# A nanobody against a TipAS antibiotic-recognition domain

The target is a TipAS antibiotic-recognition domain-containing protein from Lachnospiraceae.

Target sequence: MASKRFEKGSEEWQMFREYWALCQQFWELEDNDEYWEQVIYSTNEFYKKYKENNEIFAKEIALALVDTLDKKSKKEKEP

Starting nanobody, numbered sequentially: QVQLVESGGGLVQAGGSLRLSCAASGRTFRYFAAGWFRQAPGKEREFVAAISSSGGSTYYADSVKGRFTISRDNAKNTVYLQMNSLKPEDTAVYYCAAGADLEDPGDEGAYWYWGQGTQVTVSS

In silico complex, binder last:
Amino acid sequence: MASKRFEKGSEEWQMFREYWALCQQFWELEDNDEYWEQVIYSTNEFYKKYKENNEIFAKEIALALVDTLDKKSKKEKEP
Amino acid sequence: QVQLVESGGGLVQAGGSLRLSCAASGRTFRYFAAGWFRQAPGKEREFVAAISSSGGSTYYADSVKGRFTISRDNAKNTVYLQMNSLKPEDTAVYYCAAGADLEDPGDEGAYWYWGQGTQVTVSS
């Protein structure tokens, strides 16, 4: 089984570092429009930055973050 | 997770009207732009209309301009497509879609979420 190493400084390495930071930025939910507007904006900017060479993966992980935060907010609002 | 479900399709006579609805789940839908696309049998899916998250900007394909109107009601988490003066050429499966950015409303790649579609059939 062949594997690919994501070298330090490569686009893939940078993409995962930025995704990690993006997750941390929004992990603590807020119930206001500014928070959610920034979630959508920042994840879209992440996708646009990495779509040239990693479109499928960048889109899928951007979606995963937004969907995760959305689901977490529904759980916090349930009685 | 945003899930989109279209309704309101059906069979209608040429010259008639239909109103399509796209109901969204999830609290984040109102922060996304939304669009309608359609696919006729044997053809590529094509852009129909799009609306910004706030509803302040709308966009239309030339083939539907003046006949179709896109709108949204964020309190109901719903986007609408009012279709007037329908022609047999409008026969297609209509899809609702949501995305973050309307720089190119016709670019399917800009849309993150898609519904399963609703059939519109316009008879002569």

Nothing here is measured in the lab; structures and outcomes alike are computational predictions.

## R30->K

With R30->K in CDR1, predicted affinity increases. Arginine and lysine both form a salt bridge with target D33, so the contacts don't explain the gain. K30 is carried forward.

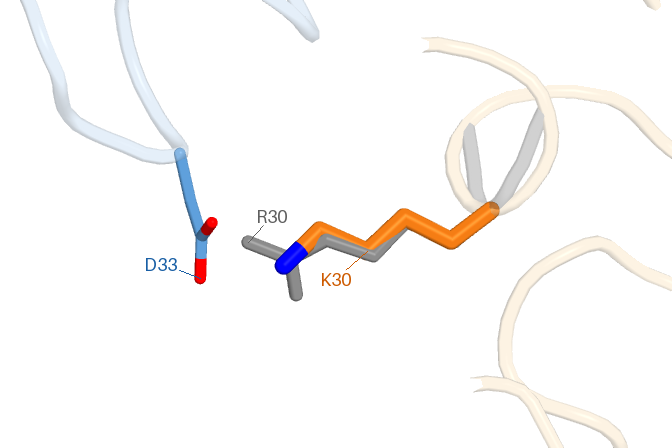
R30->K beside D33, with the old side chain gray, the new one orange and target residues blue. Here and below, any dashes link polar atoms that lie close in one sampled model; the description keeps to bonds found in a majority of the models.

## T28->I, G109->S and Y111->Q

Combining T28->I in CDR1 with G109->S and Y111->Q in CDR3 gives a better predicted binder. I28 packs against target W36 and D70 as threonine does, but is more hydrophobic. S109 keeps the backbone hydrogen bond to target K59 and adds hydrogen bonds to Y47 and K51, while position 111 retains its backbone bond to K59.

The nanobody's D107 also gains a salt bridge with target K51, and its W112 reaches V66. No substitution can take sole credit, and all three stay.

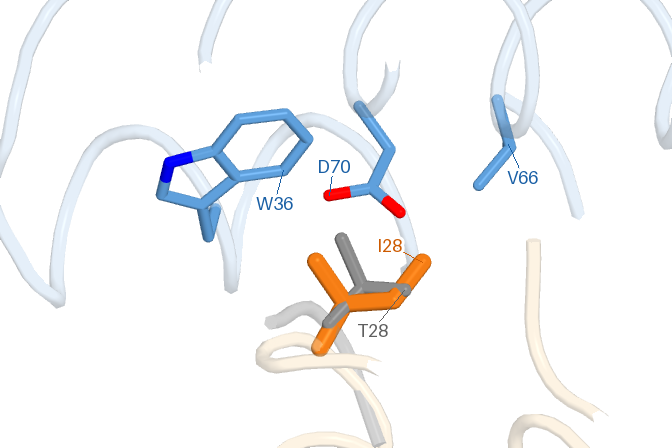
T28->I with target W36, V66 and D70.

## S109->A and W112->F

The CDR3 pair S109->A and W112->F is predicted to bind far worse than the best design so far. Alanine loses the bonds to target Y47 and K51. Tryptophan spans target T43, N44, L63 and V66, whereas the smaller phenylalanine reaches only N44 and L63. Either loss could contribute.

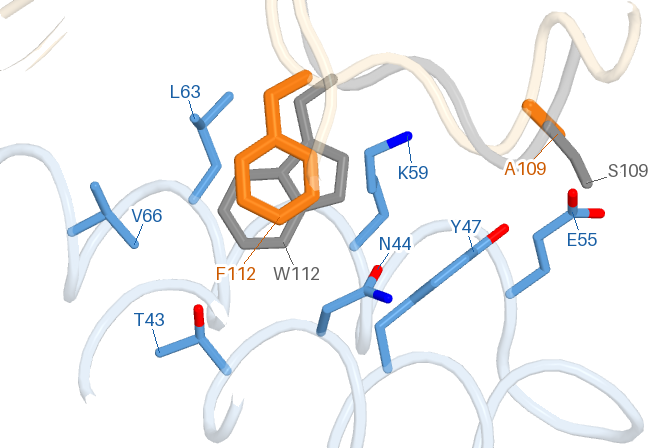
S109->A and W112->F with target T43, N44, Y47, K59, L63 and V66.

## F32->R, D101->E and D107->S

Predicted affinity decreases sharply with F32->R, D101->E and D107->S, and the nanobody cannot be placed reliably. Beforehand, F32 rests on target I40, D101 bonds to N44 and K48, and D107 pairs with K51. Putting a charge against hydrophobic I40 is a plausible problem, though it is not tested alone.

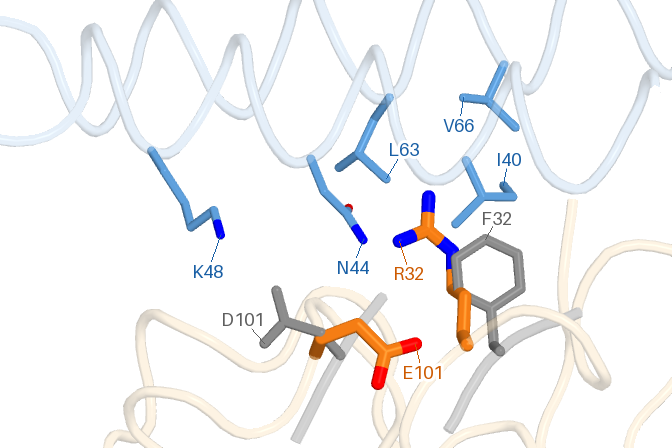
F32->R and D101->E with target I40, N44 and K48.

## D107->N and S109->N

D107->N and S109->N leave predicted affinity about the same, and are not kept. Neutral N107 gives up the salt bridge with target K51, and N109 holds only the backbone bond to K59. This loop's contacts with Y47 and K51 therefore look dispensable, at least with these replacements.

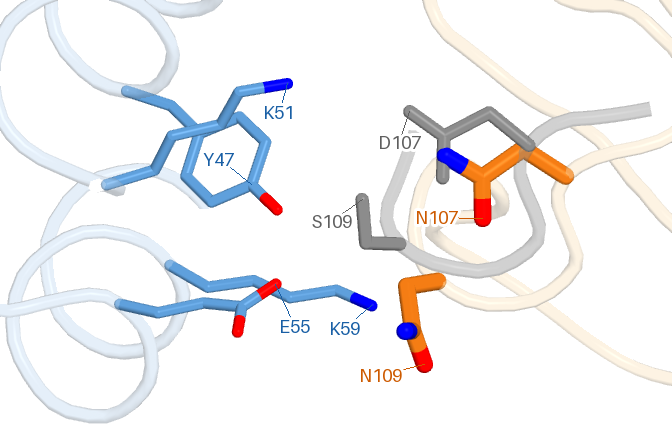
D107->N and S109->N with target Y47, K51 and K59.

## I28->T and S109->G

Reverting two positions, I28->T and S109->G, yields a poorer predicted binder. T28 still meets target W36 and D70, but G109 keeps only the bond to K59, and D107 loses K51. Since similar losses are tolerated with N109, the cost may lie in glycine's flexibility or threonine's lower hydrophobicity.

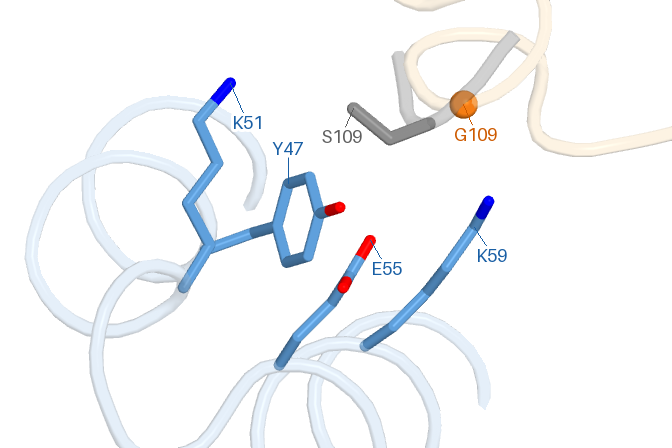
S109->G with target Y47, K51 and K59.

## I28->F, A100->Y and D101->E

The variant with I28->F, A100->Y and D101->E is expected to be a much weaker binder, with no trustworthy binding pose. All three side chains grow: position 28 beside target W36 and D70, and the CDR3 neighbors 100 and 101 beside N44. Crowding is a reasonable guess, but its source is unclear.

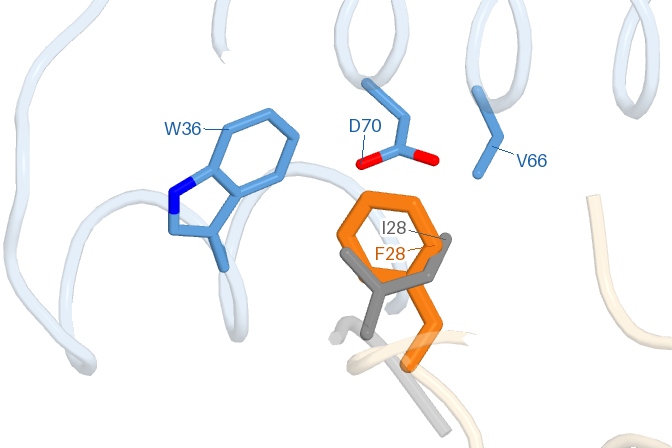
I28->F with target W36, V66 and D70.

## A100->G and S109->G

With A100->G and S109->G, predicted affinity decreases. Without alanine's methyl group, position 100 only grazes target N44, and position 109 again loses Y47 and K51. The nanobody's W112 picks up target A62, while its Q1 leaves D67. Extra glycines may make CDR3 more costly to order on binding.

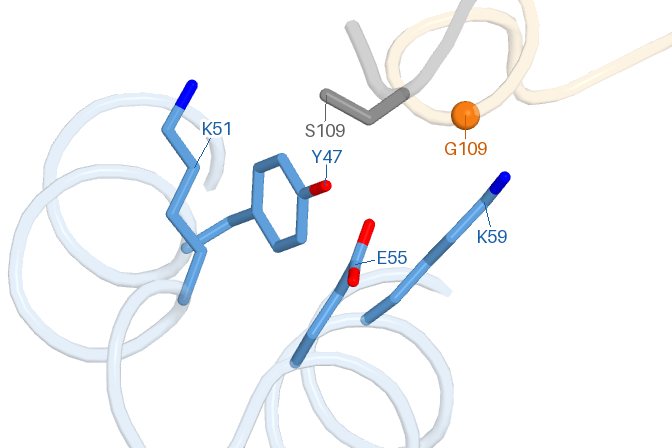
S109->G with target Y47, K51 and K59.

## Y31->R, E108->R and S109->N

Together, Y31->R, E108->R and S109->N are predicted to bind much worse. Y31 hydrogen-bonds to target D33 and lies against D33, W36 and E37. R31 instead meets W36 and I40 and forms a salt bridge with D33, while the nanobody's K30 loses its own.

In CDR3, R108 loses glutamate's faint contact with target K59, N109 only brushes Y47 and K59, and D107 parts from K51. Added positive charge may be unwelcome near these lysines, though the effects cannot be separated.

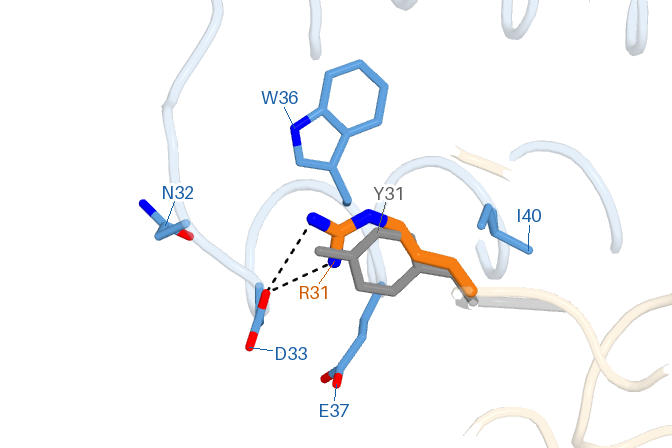
Y31->R with target D33, W36, E37 and I40.

## Y31->F, F32->V and D101->A

Y31->F, F32->V and D101->A make a far poorer predicted binder. F31 preserves the packing but lacks the hydroxyl that bonds to target D33. V32 still meets I40 with a smaller side chain, and A101 loses the polar bonds to N44 and K48. The nanobody's Q1 also leaves target D67 and D70, and W112 leaves V66, so the cost may be spread widely.

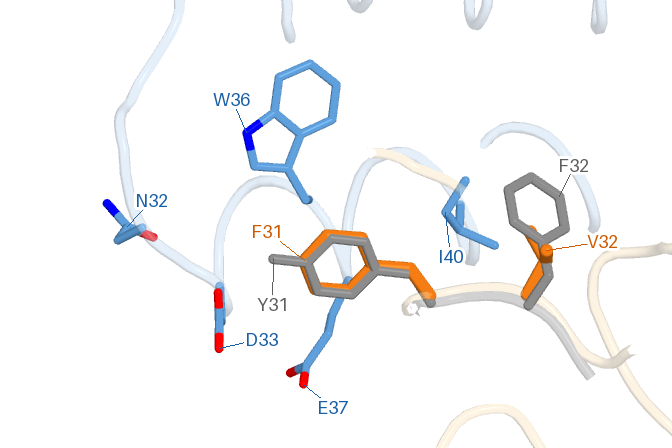
Y31->F and F32->V with target D33, W36, E37 and I40.

## R27->N and G99->S

The variant carrying R27->N and G99->S is expected to be a stronger binder. In CDR1, R27 sits near the like charge of target K77, whereas neutral N27 lightly touches D70 and K77. Position 99 in CDR3 makes no lasting target contact either way, and Q1 loses its backbone bond to target D70.

Relief of repulsion is a plausible explanation, but serine could also steady the loop. Both substitutions join the best design so far.

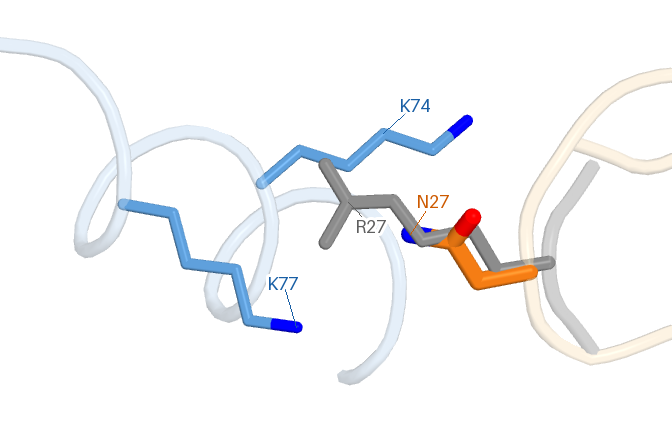
R27->N with target K74 and K77.

## F32->Q

F32->Q alone decreases predicted affinity steeply. Phenylalanine packs against target I40, which the polar glutamine hardly reaches, and the nanobody's K30 loses its salt bridge with D33. New hydrogen bonds from N27 to target D70 and from W112 to N44 do not compensate. Hydrophobic cover over I40 appears important.

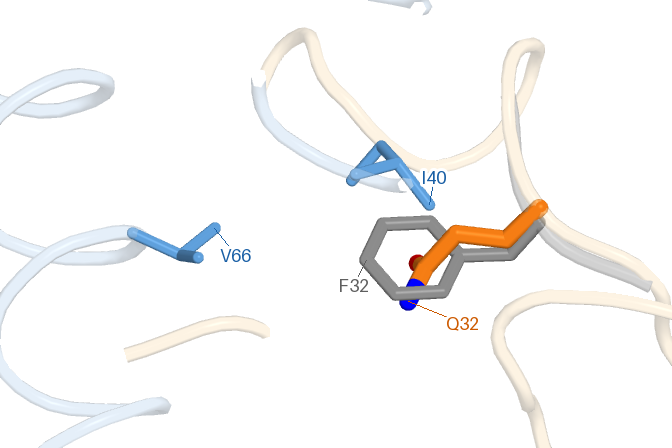
F32->Q with target I40 and V66.

## Y31->L

With Y31->L, the nanobody is predicted to bind worse. Leucine packs against target W36, E37 and I40 but abandons D33, and neighboring I28 loses D70. Tyrosine probably suits this partly acidic patch because it offers both a flat ring and a hydrogen-bond donor.

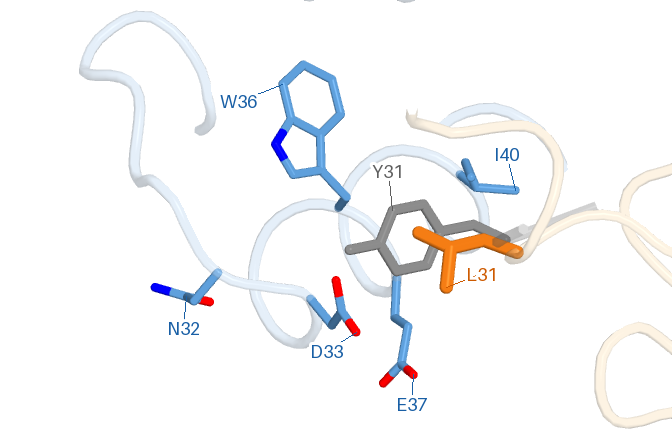
Y31->L with target D33, W36, E37 and I40.

## W112->T and Y113->H

Predicted affinity falls a long way with W112->T and Y113->H. Of tryptophan's broad footprint on the target, threonine retains only L63. Y113 packs against L63 and hydrogen-bonds to D67, while the shorter histidine just skims them. The end of CDR3 seems to need large aromatics, although either substitution could dominate.

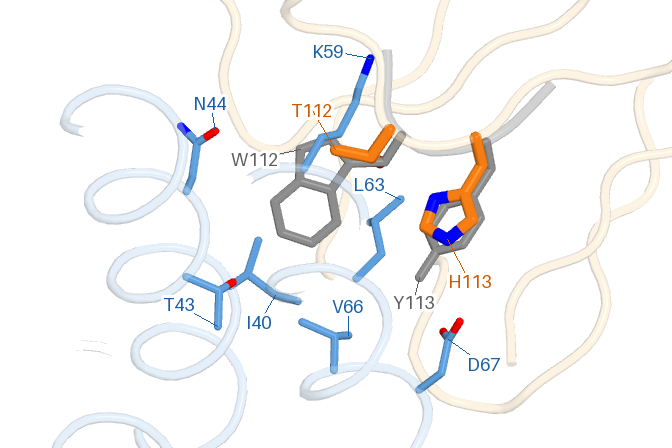
W112->T and Y113->H with target T43, N44, L63, V66 and D67.

## D101->N

D101->N makes little difference to predicted affinity and is not adopted. Asparagine gives up the salt bridge with target K48 and the hydrogen bond to N44, but also removes a negative charge beside E45. Meanwhile, the nanobody's W112 gains a hydrogen bond to N44. These changes may roughly cancel.

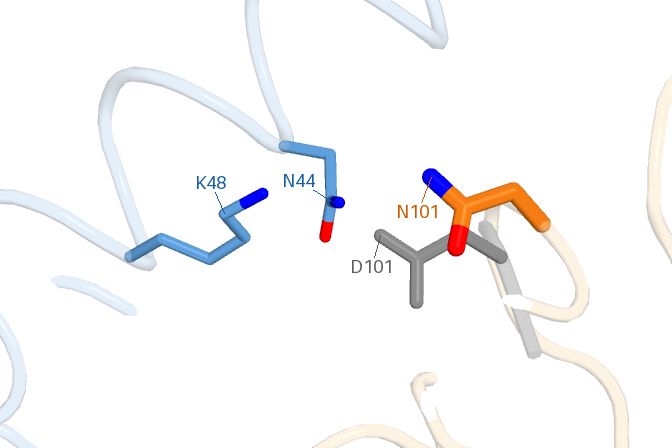
D101->N with target N44 and K48.

## S109->P and W112->F

S109->P with W112->F is expected to be a weaker binder. P109 keeps the backbone bond to target K59 but not the bonds to Y47 and K51, and D107 loses its salt bridge. F112 contacts K59 and L63, leaving T43, N44 and V66. The decrease is milder than when F112 accompanies A109, for reasons the contacts leave unclear.

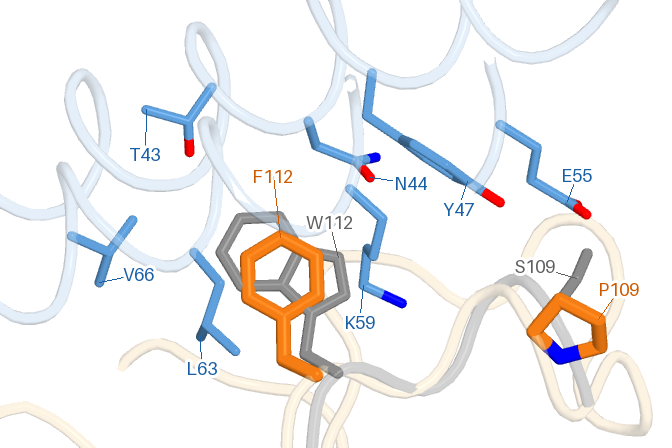
S109->P and W112->F with target T43, N44, Y47, K59, L63 and V66.

## D101->Y, E103->P and D107->M

The variant with D101->Y, E103->P and D107->M is a much poorer predicted binder. Y101 packs against target Y41 and N44, but P103 and M107 make no stable contact, and CDR3's salt bridges with K48 and K51 all disappear. Removing the charge at 101 or 107 is tolerated in other variants, so the cause may be the cumulative loss, the added bulk or a loop distorted by proline.

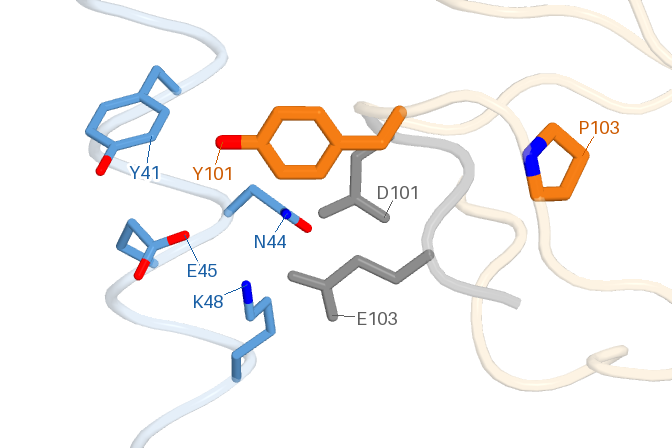
D101->Y and E103->P with target Y41, N44, E45 and K48.

## K30->H, A100->N and W112->Q

K30->H, A100->N and W112->Q are predicted to bind far worse, and the pose becomes too uncertain to interpret. They replace a salt-bridge partner of target D33, a methyl group against N44 and the large ring reaching L63 and V66. Losing tryptophan is a likely contributor, since every variant that replaces it fares worse, though always alongside other substitutions.

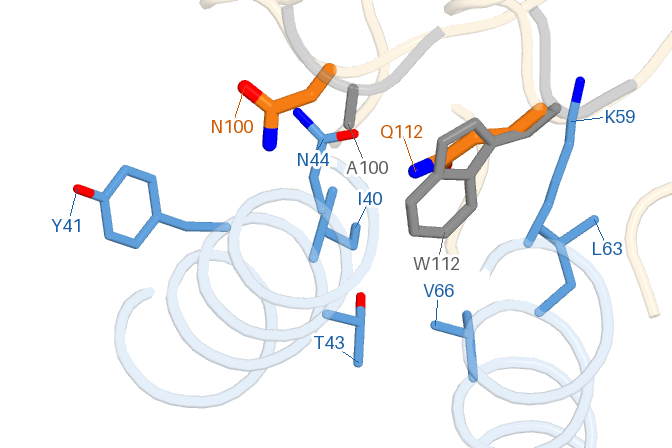
A100->N and W112->Q with target T43, N44, L63 and V66.

## The final design

The best design overall carries R27->N, T28->I, R30->K, G99->S, G109->S and Y111->Q. It is predicted to bind far better than the starting nanobody, with a confidently modelled interface.

Final sequence: QVQLVESGGGLVQAGGSLRLSCAASGNIFKYFAAGWFRQAPGKEREFVAAISSSGGSTYYADSVKGRFTISRDNAKNTVYLQMNSLKPEDTAVYYCAASADLEDPGDESAQWYWGQGTQVTVSS

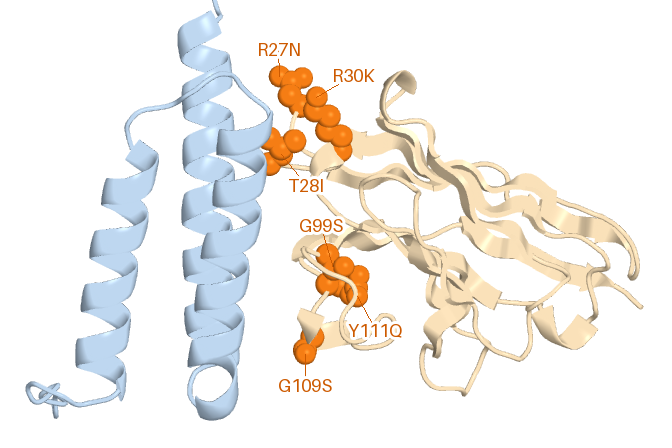
The final complex, with the target pale blue, the nanobody pale orange and side chains that differ from the start as orange spheres.

## What this target wants from a binder

The predictions favor aromatic side chains against the target's helices. Single substitutions support the binder's F32 on target I40, and its Y31 against W36 and E37 with a hydrogen bond to D33. Combined substitutions point to W112 across target T43, N44, L63 and V66, with Y113 beside L63 and D67.

Around this core, the predictions prefer lysine to arginine at binder position 30, opposite target D33. With less certainty, they favor isoleucine at 28, a neutral residue at 27 near target K77, alanine at 100, and serine or asparagine at 109, whose backbone bonds to target K59. Acidic CDR3 residues complement target K48 and K51, although the charge at 101 or 107 appears expendable.

The changes to avoid, by these predictions, are shrinking the aromatics, making position 32 polar, adding glycines to CDR3 and replacing its acidic contact residues all at once.